Fitting an antibody Fv to the HicA toxin

This site on HicA, the toxin of a Corynebacterium toxin-antitoxin system, mixes lysines, arginines and histidines with nonpolar side chains. A binder has to cover that surface while compensating each charged or polar group for the water it loses. Nothing here comes from a laboratory measurement: the structures and all effects on binding are computed.

Target sequence: MTRGFPTCSYKKIERIVRKYAGDPLRCNGSHCTYESPLNGKRFTLPKRAKDFKTHTVRKILVKDLGLSVEQAIQEVS

Starting Fv: VH: QVQLVQSGAEVKKPGASVKVSCKASGYTYDDYTVNWMRQAPGQGLEWMGWIDSDNLETTYADKFQGRVTFTLDTSISTAYMELSRLRSDDTAVYYCAREEDDTEDDELTEIWGQGTLVTVSS VL: DVVMTQSPLSLPVTLGQPASISCRSSQSLSNEYFPAVVHWYLQKPGQSPQLLIYEVPYRASGVPDRFSGSGSGTDFTLKISRVEAEDVGVYYCMQESVTPNTFGQGTKLEIK

The two are predicted to dock like this:
Amino acid sequence: MTRGFPTCSYKKIERIVRKYAGDPLRCNGSHCTYESPLNGKRFTLPKRAKDFKTHTVRKILVKDLGLSVEQAIQEVS
Amino acid sequence: QVQLVQSGAEVKKPGASVKVSCKASGYTYDDYTVNWMRQAPGQGLEWMGWIDSDNLETTYADKFQGRVTFTLDTSISTAYMELSRLRSDDTAVYYCAREEDDTEDDELTEIWGQGTLVTVSS
Amino acid sequence: DVVMTQSPLSLPVTLGQPASISCRSSQSLSNEYFPAVVHWYLQKPGQSPQLLIYEVPYRASGVPDRFSGSGSGTDFTLKISRVEAEDVGVYYCMQESVTPNTFGQGTKLEIK
Repeated sequence: MTRGFPTCSYKKIERIVRKYAGDPLRCNGSHCTYESPLNGKRFTLPKRAKDFKTHTVRKILVKDLGLSVEQAIQEVS
Repeated sequence: QVQLVQSGAEVKKPGASVKVSCKASGYTYDDYTVNWMRQAPGQGLEWMGWIDSDNLETTYADKFQGRVTFTLDTSISTAYMELSRLRSDDTAVYYCAREEDDTEDDELTEIWGQGTLVTVSS
Repeated sequence: DVVMTQSPLSLPVTLGQPASISCRSSQSLSNEYFPAVVHWYLQKPGQSPQLLIYEVPYRASGVPDRFSGSGSGTDFTLKISRVEAEDVGVYYCMQESVTPNTFGQGTKLEIK
């Protein structure tokens, strides 16, 4: 099923990522690395002032973090 | 720079199958989606479906369900589309398109192969 | 399936003038939870299609800023602020909100 996602701020994405993955393994400047217990993946979240575009919100929450599309939409709504 | 190179043109008889390859070269991401489209001579574009590199899940447009199979060999960055039970109205140029997300730059890229002409004639 | 209807189908334009292409879907592509997912492509003569606008309104990398996309619900528009010779070709909208993905029938842009 293909669905669009809303744009989302770094702060809100970070809050969601921390909710499921906890504290980052490490941070190097504006880049923090997380490991998701949902799928075992490691991924880096870049801090930024500009909101993430819809495709990046989906990639982070669904592909990297491992939420279902429905869970991810509920978190950002 | 990423490029997609598709296999060469094919001439087939009705009832046969065809398998088109789509090889990516250059830098590639771990997570991508390969879409397949076709374009009959002188006509518009038609979406056939896609395959996800992460979990290898496929989605097929209903009209191709049961006749088309997408596969992906991530070790050689090559996607395949196989269409069976060919008929004359399957004559078209078949395209692969690879979509990659770049979280760092917040960019989505989509590169198309050069197309593969498949001609089905008796 | 969602039908994407483009208007006009043939668009002769004088160099340097603006152009506008409309795409209308047979059902709303957005709701209170999900924004519409619509893309625009250009197929230049003898070439593969290339992405211009993805997930309206975002411009693909390398696409000149004279191209812009807008719209929601059922109505989507691609605008070219100043047409150049290299803009000749067939323009397609494509929706990805409702499976299967569907293209509009195409708009052929020509320099008159």

Binder residues are marked HC (heavy chain) or LC (light chain), and unmarked residues belong to the target. Numbering runs sequentially along each chain. Every step mutates the template, meaning the best design so far, and is compared with it.

1. HC D54E + LC E55Q ranks far lower than the starting template. HC D54 forms a salt bridge with target K41, and LC E55 hydrogen-bonds to the backbone of H55. Lengthening one acid or neutralizing the other may upset these pairings, but the variant cannot be placed reliably enough to tell.

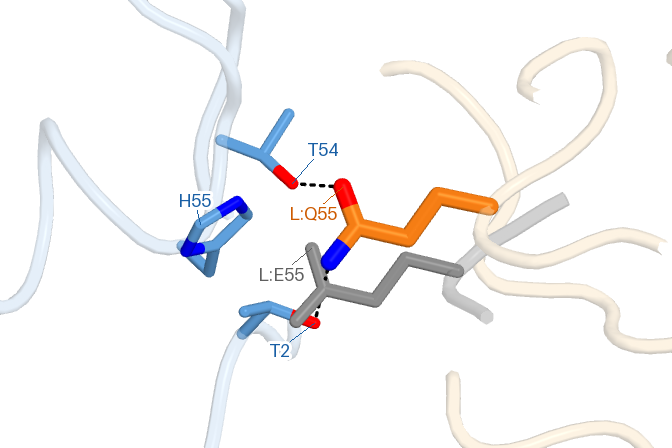
LC E55Q near target T2, T54 and H55, with the old side chain gray, the new one orange and target residues blue. Only one of the repeated predictions is pictured each time, with dashes for its possible hydrogen bonds; the text goes by what most predictions agree on, which may be fewer bonds.

2. With HC D31Q + HC D106H + LC F34V + LC E55N, predicted affinity decreases sharply. In the template, HC D106 in CDR-H3 pairs with R48, lies against F52 and hydrogen-bonds to K53 and T56. HC D31 pairs with K41, LC F34 touches I73, and LC E55 bonds to H55. Removing acids from this basic neighborhood is plausibly costly, though the new binding mode is uncertain.

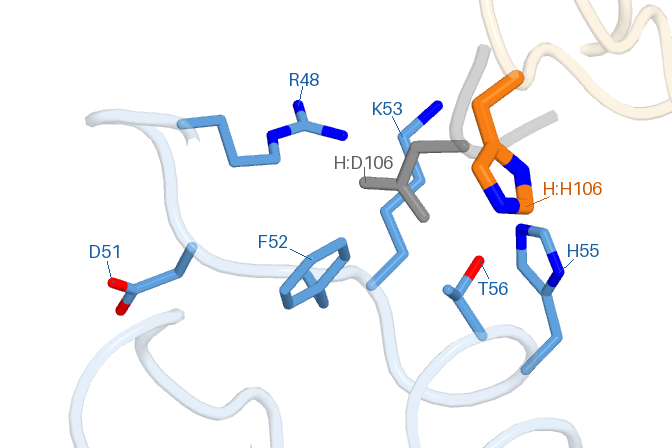
HC D106H laid onto the template's pose, near target R48, F52, K53 and T56.

3. HC L108Y scores below the template. The leucine rests against target H55, where a larger, stiffer ring may be hard to accommodate. No dependable structure emerges to confirm this.

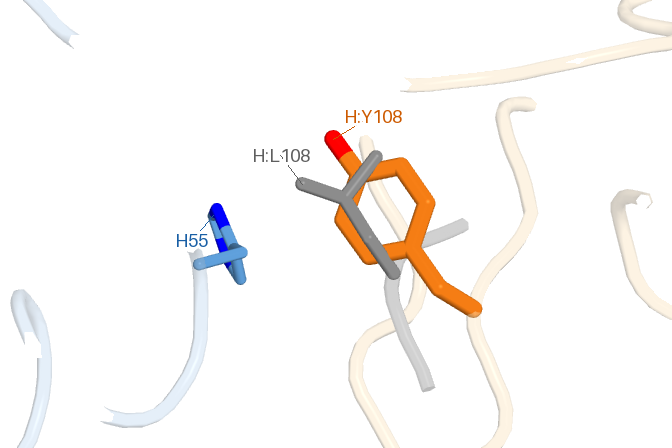
HC L108Y beside target H55.

4. HC D106S + HC E107M + LC V37T + LC Y54D ranks lower. Serine cannot reproduce the salt bridge from HC D106 to R48, and aspartate lacks the ring and reach with which LC Y54 covers H55 and bonds to K53. HC E107 and LC V37 only graze the target. The variant's own contacts are unresolved.

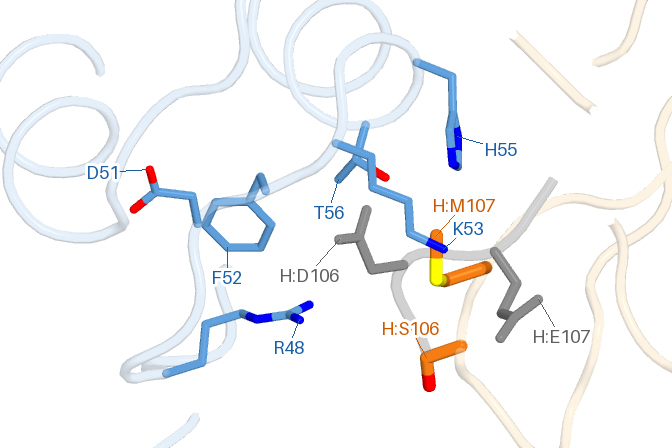
HC D106S + HC E107M laid onto the template's pose, near target R48, K53, H55 and T56.

5. HC D101E + LC Y54L scores far below the template. Both original residues lie against H55, with HC D101 hydrogen-bonding to it and LC Y54 to K53. Leucine has no hydroxyl and glutamate may overreach, but without a trustworthy pose these remain guesses.

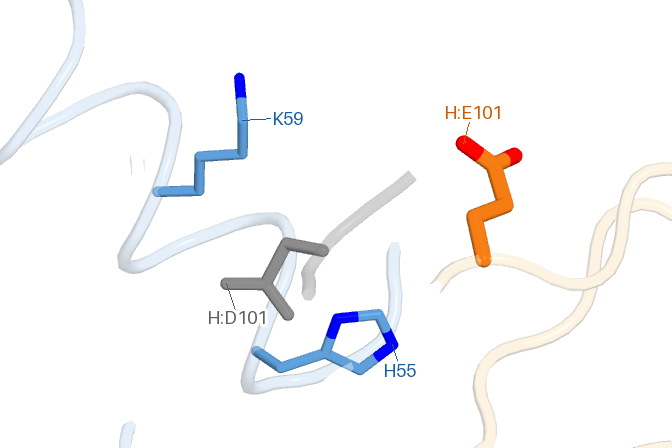
HC D101E laid onto the template's pose, near target H55 and K59.

6. For HC T103V + LC Y33W, predicted affinity increases greatly, and this design becomes the template. Valine replaces threonine's hydroxyl with a methyl, giving up a hydrogen bond to K59 while nestling among P46, T56, K59 and I60. That largely nonpolar patch probably suits it better. LC W33 only brushes P6, as the tyrosine did I73. Elsewhere, HC D31 gains a salt bridge to K59 and LC F34 meets F5. Neither mutation is tested alone.

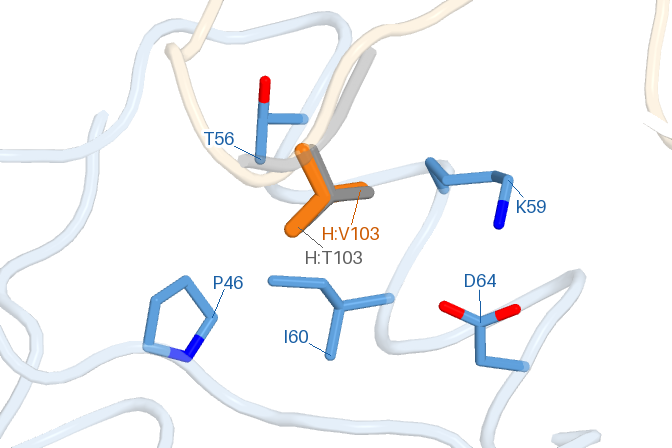
HC T103V among target P46, T56, K59 and I60.

7. HC D101T ranks higher and is carried forward. Threonine keeps the hydrogen bond to H55 and the contact with K59, and also fits against H55 and T56. Its short, branched side chain seems to add packing while preserving the polar link.

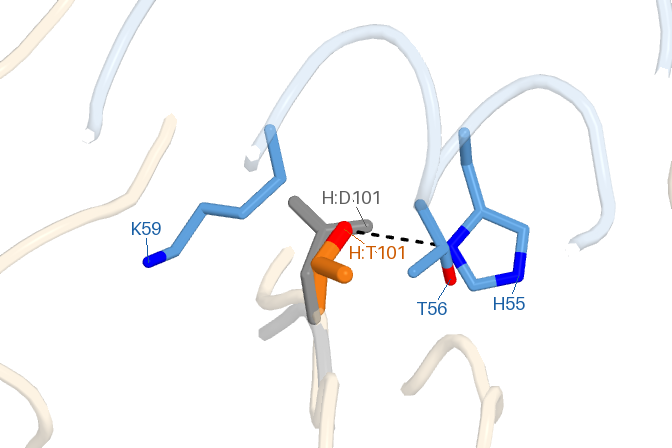
HC D101T near target H55, T56 and K59.

8. Predicted affinity decreases with HC L108Q. Glutamine lies against H55 as leucine does, but HC T101 loses its hydrogen bond to that histidine, and LC P35 loses contact with T54. The cost may therefore be indirect.

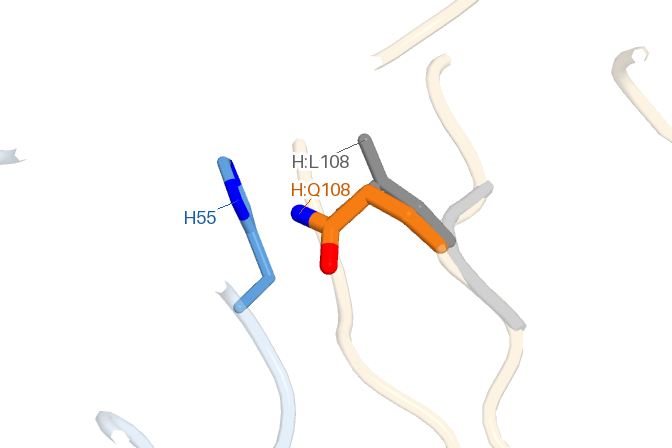
HC L108Q beside target H55.

9. HC D54N + HC V103T + HC E107D + LC P35Y ranks far lower. Neutral HC N54 forfeits the salt bridge to K41, and LC Y35 retains proline's contact with P6 but not T54. HC T103 recovers its hydrogen bond to K59 and HC D107 adds a backbone bond to H55, while HC D31 parts from K59 and HC T101 no longer bonds to H55. The lost charge pairs may outweigh the new hydrogen bonds.

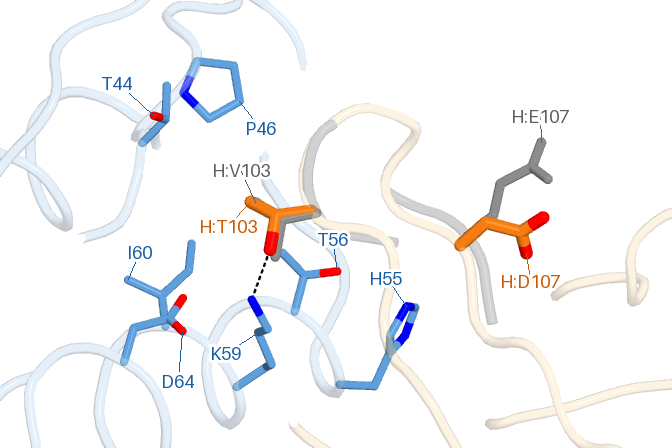
HC V103T + HC E107D near target P46, H55, T56, K59 and I60.

10. HC T101D + HC L108Q + HC E110T + LC P35N scores above the template and replaces it. Where proline leaned on P6 and T54, LC N35 makes a backbone-to-backbone hydrogen bond with G4 and bonds to the backbone of F5. LC F34 shifts from F5 and P6 to R3, LC V37 meets T2, and LC E55 trades its bond to H55 for a salt bridge with R58. HC D101 retains only K59, HC Q108 stays against H55, and HC position 110 has no stable contact before or after. Since steps 7 and 8 favor threonine at HC 101 and leucine at HC 108, the gain plausibly comes from the light chain's new hold on the target's N-terminus, although no variant isolates it.

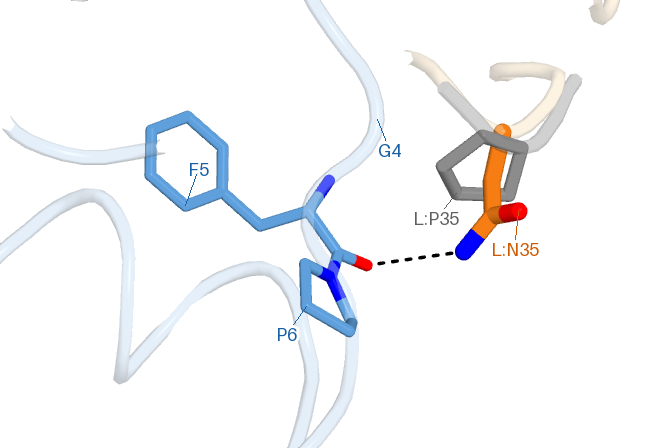
LC P35N near target G4, F5 and P6, with the old binder laid onto the new pose.

11. With HC V103D + LC N35Y, predicted affinity decreases steeply. HC D103 gains a salt bridge to K59, but leaves P46, T56 and I60 and sits near the like charge of target D64. HC D31 also loses its bridges to K41 and K59. LC Y35 keeps the backbone bond with G4 and spreads over F5 and P6, without asparagine's bond to F5. A charge at HC 103 appears a poor exchange for nonpolar packing, though either mutation may contribute.

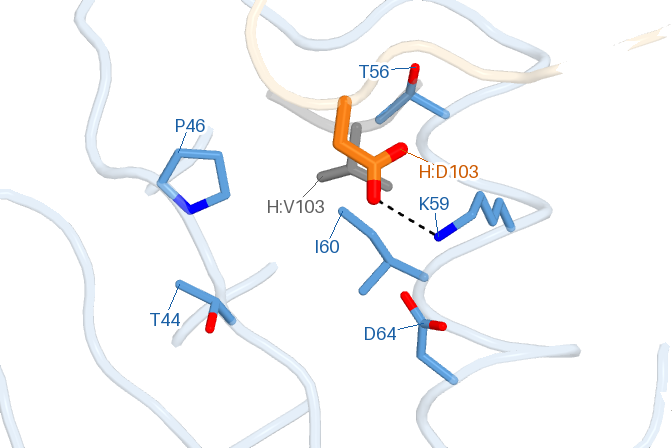
HC V103D among target P46, T56, K59, I60 and D64.

12. HC D101Y + HC D106W + LC N35V + LC E96Y scores far below the template. Bulky rings replace the acids facing K59, R48 and T2, and valine lacks the amide with which LC N35 can bond to F5. Crowding and lost polar bonds are both possible causes, as no reliable complex is predicted.

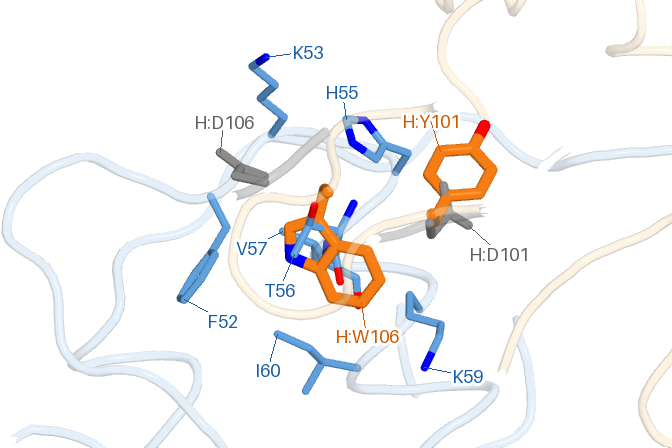
HC D106W + HC D101Y laid onto the template's pose, near target F52, K53, H55, T56 and K59.

13. LC Y58E ranks lower. Glutamate stays against K53 and forms a salt bridge with it, but gives up tyrosine's packing and hydrogen bond at T54. Even on a basic surface, an added charge pair can apparently be worth less than a well-seated aromatic side chain.

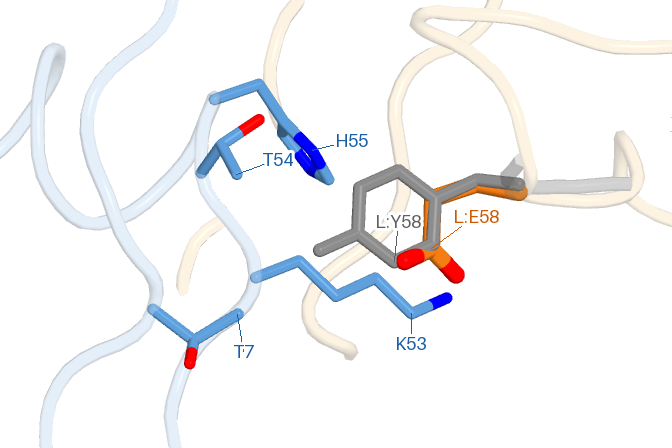
LC Y58E near target T7, K53, T54 and H55.

14. Predicted affinity decreases greatly with HC D54T + HC D101R. Threonine cannot sustain the salt bridges from HC D54 to K41 and K63, and arginine brings a long, positive side chain to a position beside K59. Unfavorable electrostatics is a reasonable inference, though the variant's placement is uncertain.

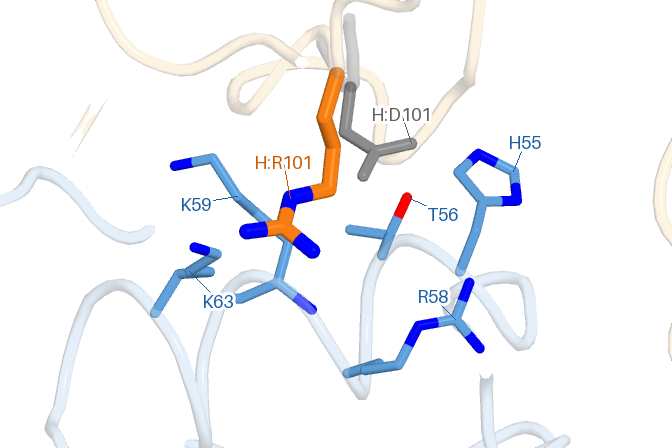
HC D101R laid onto the template's pose, near target H55, R58, K59 and K63.

15. HC E107Q + LC W33Y scores below the template. Either residue at HC 107 only skims K53, H55 and T56, and LC Y33 merely loses tryptophan's faint contact with I73. These contacts do not explain the result.

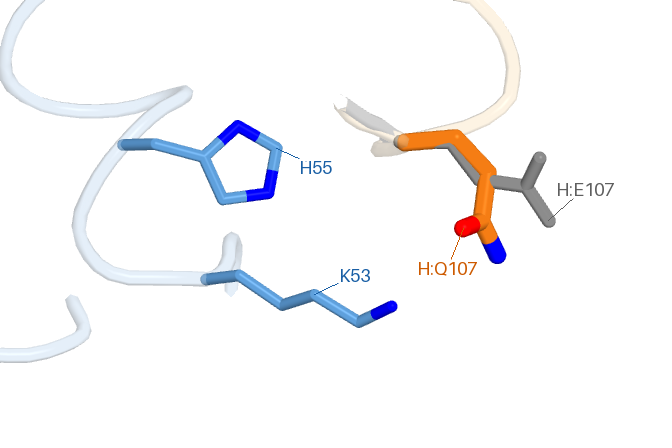
HC E107Q near target K53 and H55.

The best design overall is the template from step 10, which ranks far higher than the start. It carries HC T103V + HC L108Q + HC E110T + LC Y33W + LC P35N, and its interface is predicted with confidence.

Final Fv: VH: QVQLVQSGAEVKKPGASVKVSCKASGYTYDDYTVNWMRQAPGQGLEWMGWIDSDNLETTYADKFQGRVTFTLDTSISTAYMELSRLRSDDTAVYYCAREEDDVEDDEQTTIWGQGTLVTVSS VL: DVVMTQSPLSLPVTLGQPASISCRSSQSLSNEWFNAVVHWYLQKPGQSPQLLIYEVPYRASGVPDRFSGSGSGTDFTLKISRVEAEDVGVYYCMQESVTPNTFGQGTKLEIK

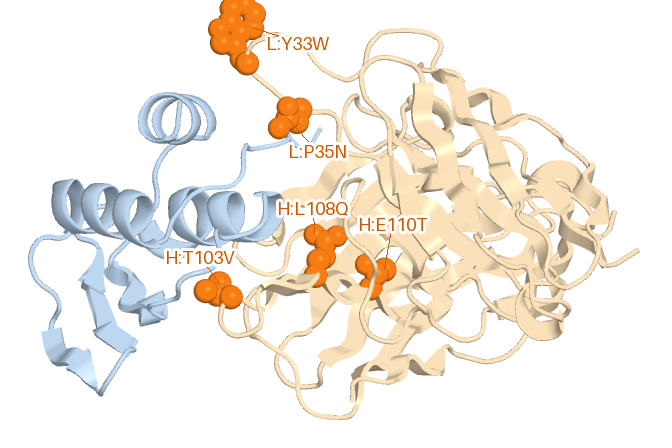
The final complex, with the target pale blue, the binder pale orange and side chains that differ from the start as orange spheres.

The predictions favor short acids facing the target's basic residues: HC D31, HC D52 and HC D54 around K41, K59 and K63, and HC D106 at R48, with HC E104 bonding to target H31. They favor a small nonpolar side chain at HC 103, against P46 and I60, and a compact polar one at HC 101. On the light chain, the preferred design places LC Y54 and LC Y58 along K53 to H55, LC E55 at R58 and LC F34 against V69 and I73, while LC N35, LC E96 and LC T99 hydrogen-bond to the N-terminal segment.

Designs rank lower when they replace HC D54 or HC D106, put a polar or charged group at HC 103, add bulk at HC 101 or HC 108, or give up either of those tyrosines. Most of these warnings rest on combined mutations, so the firmest are those tested alone: avoid tyrosine at HC 108, and keep LC Y58 even though glutamate offers a salt bridge there.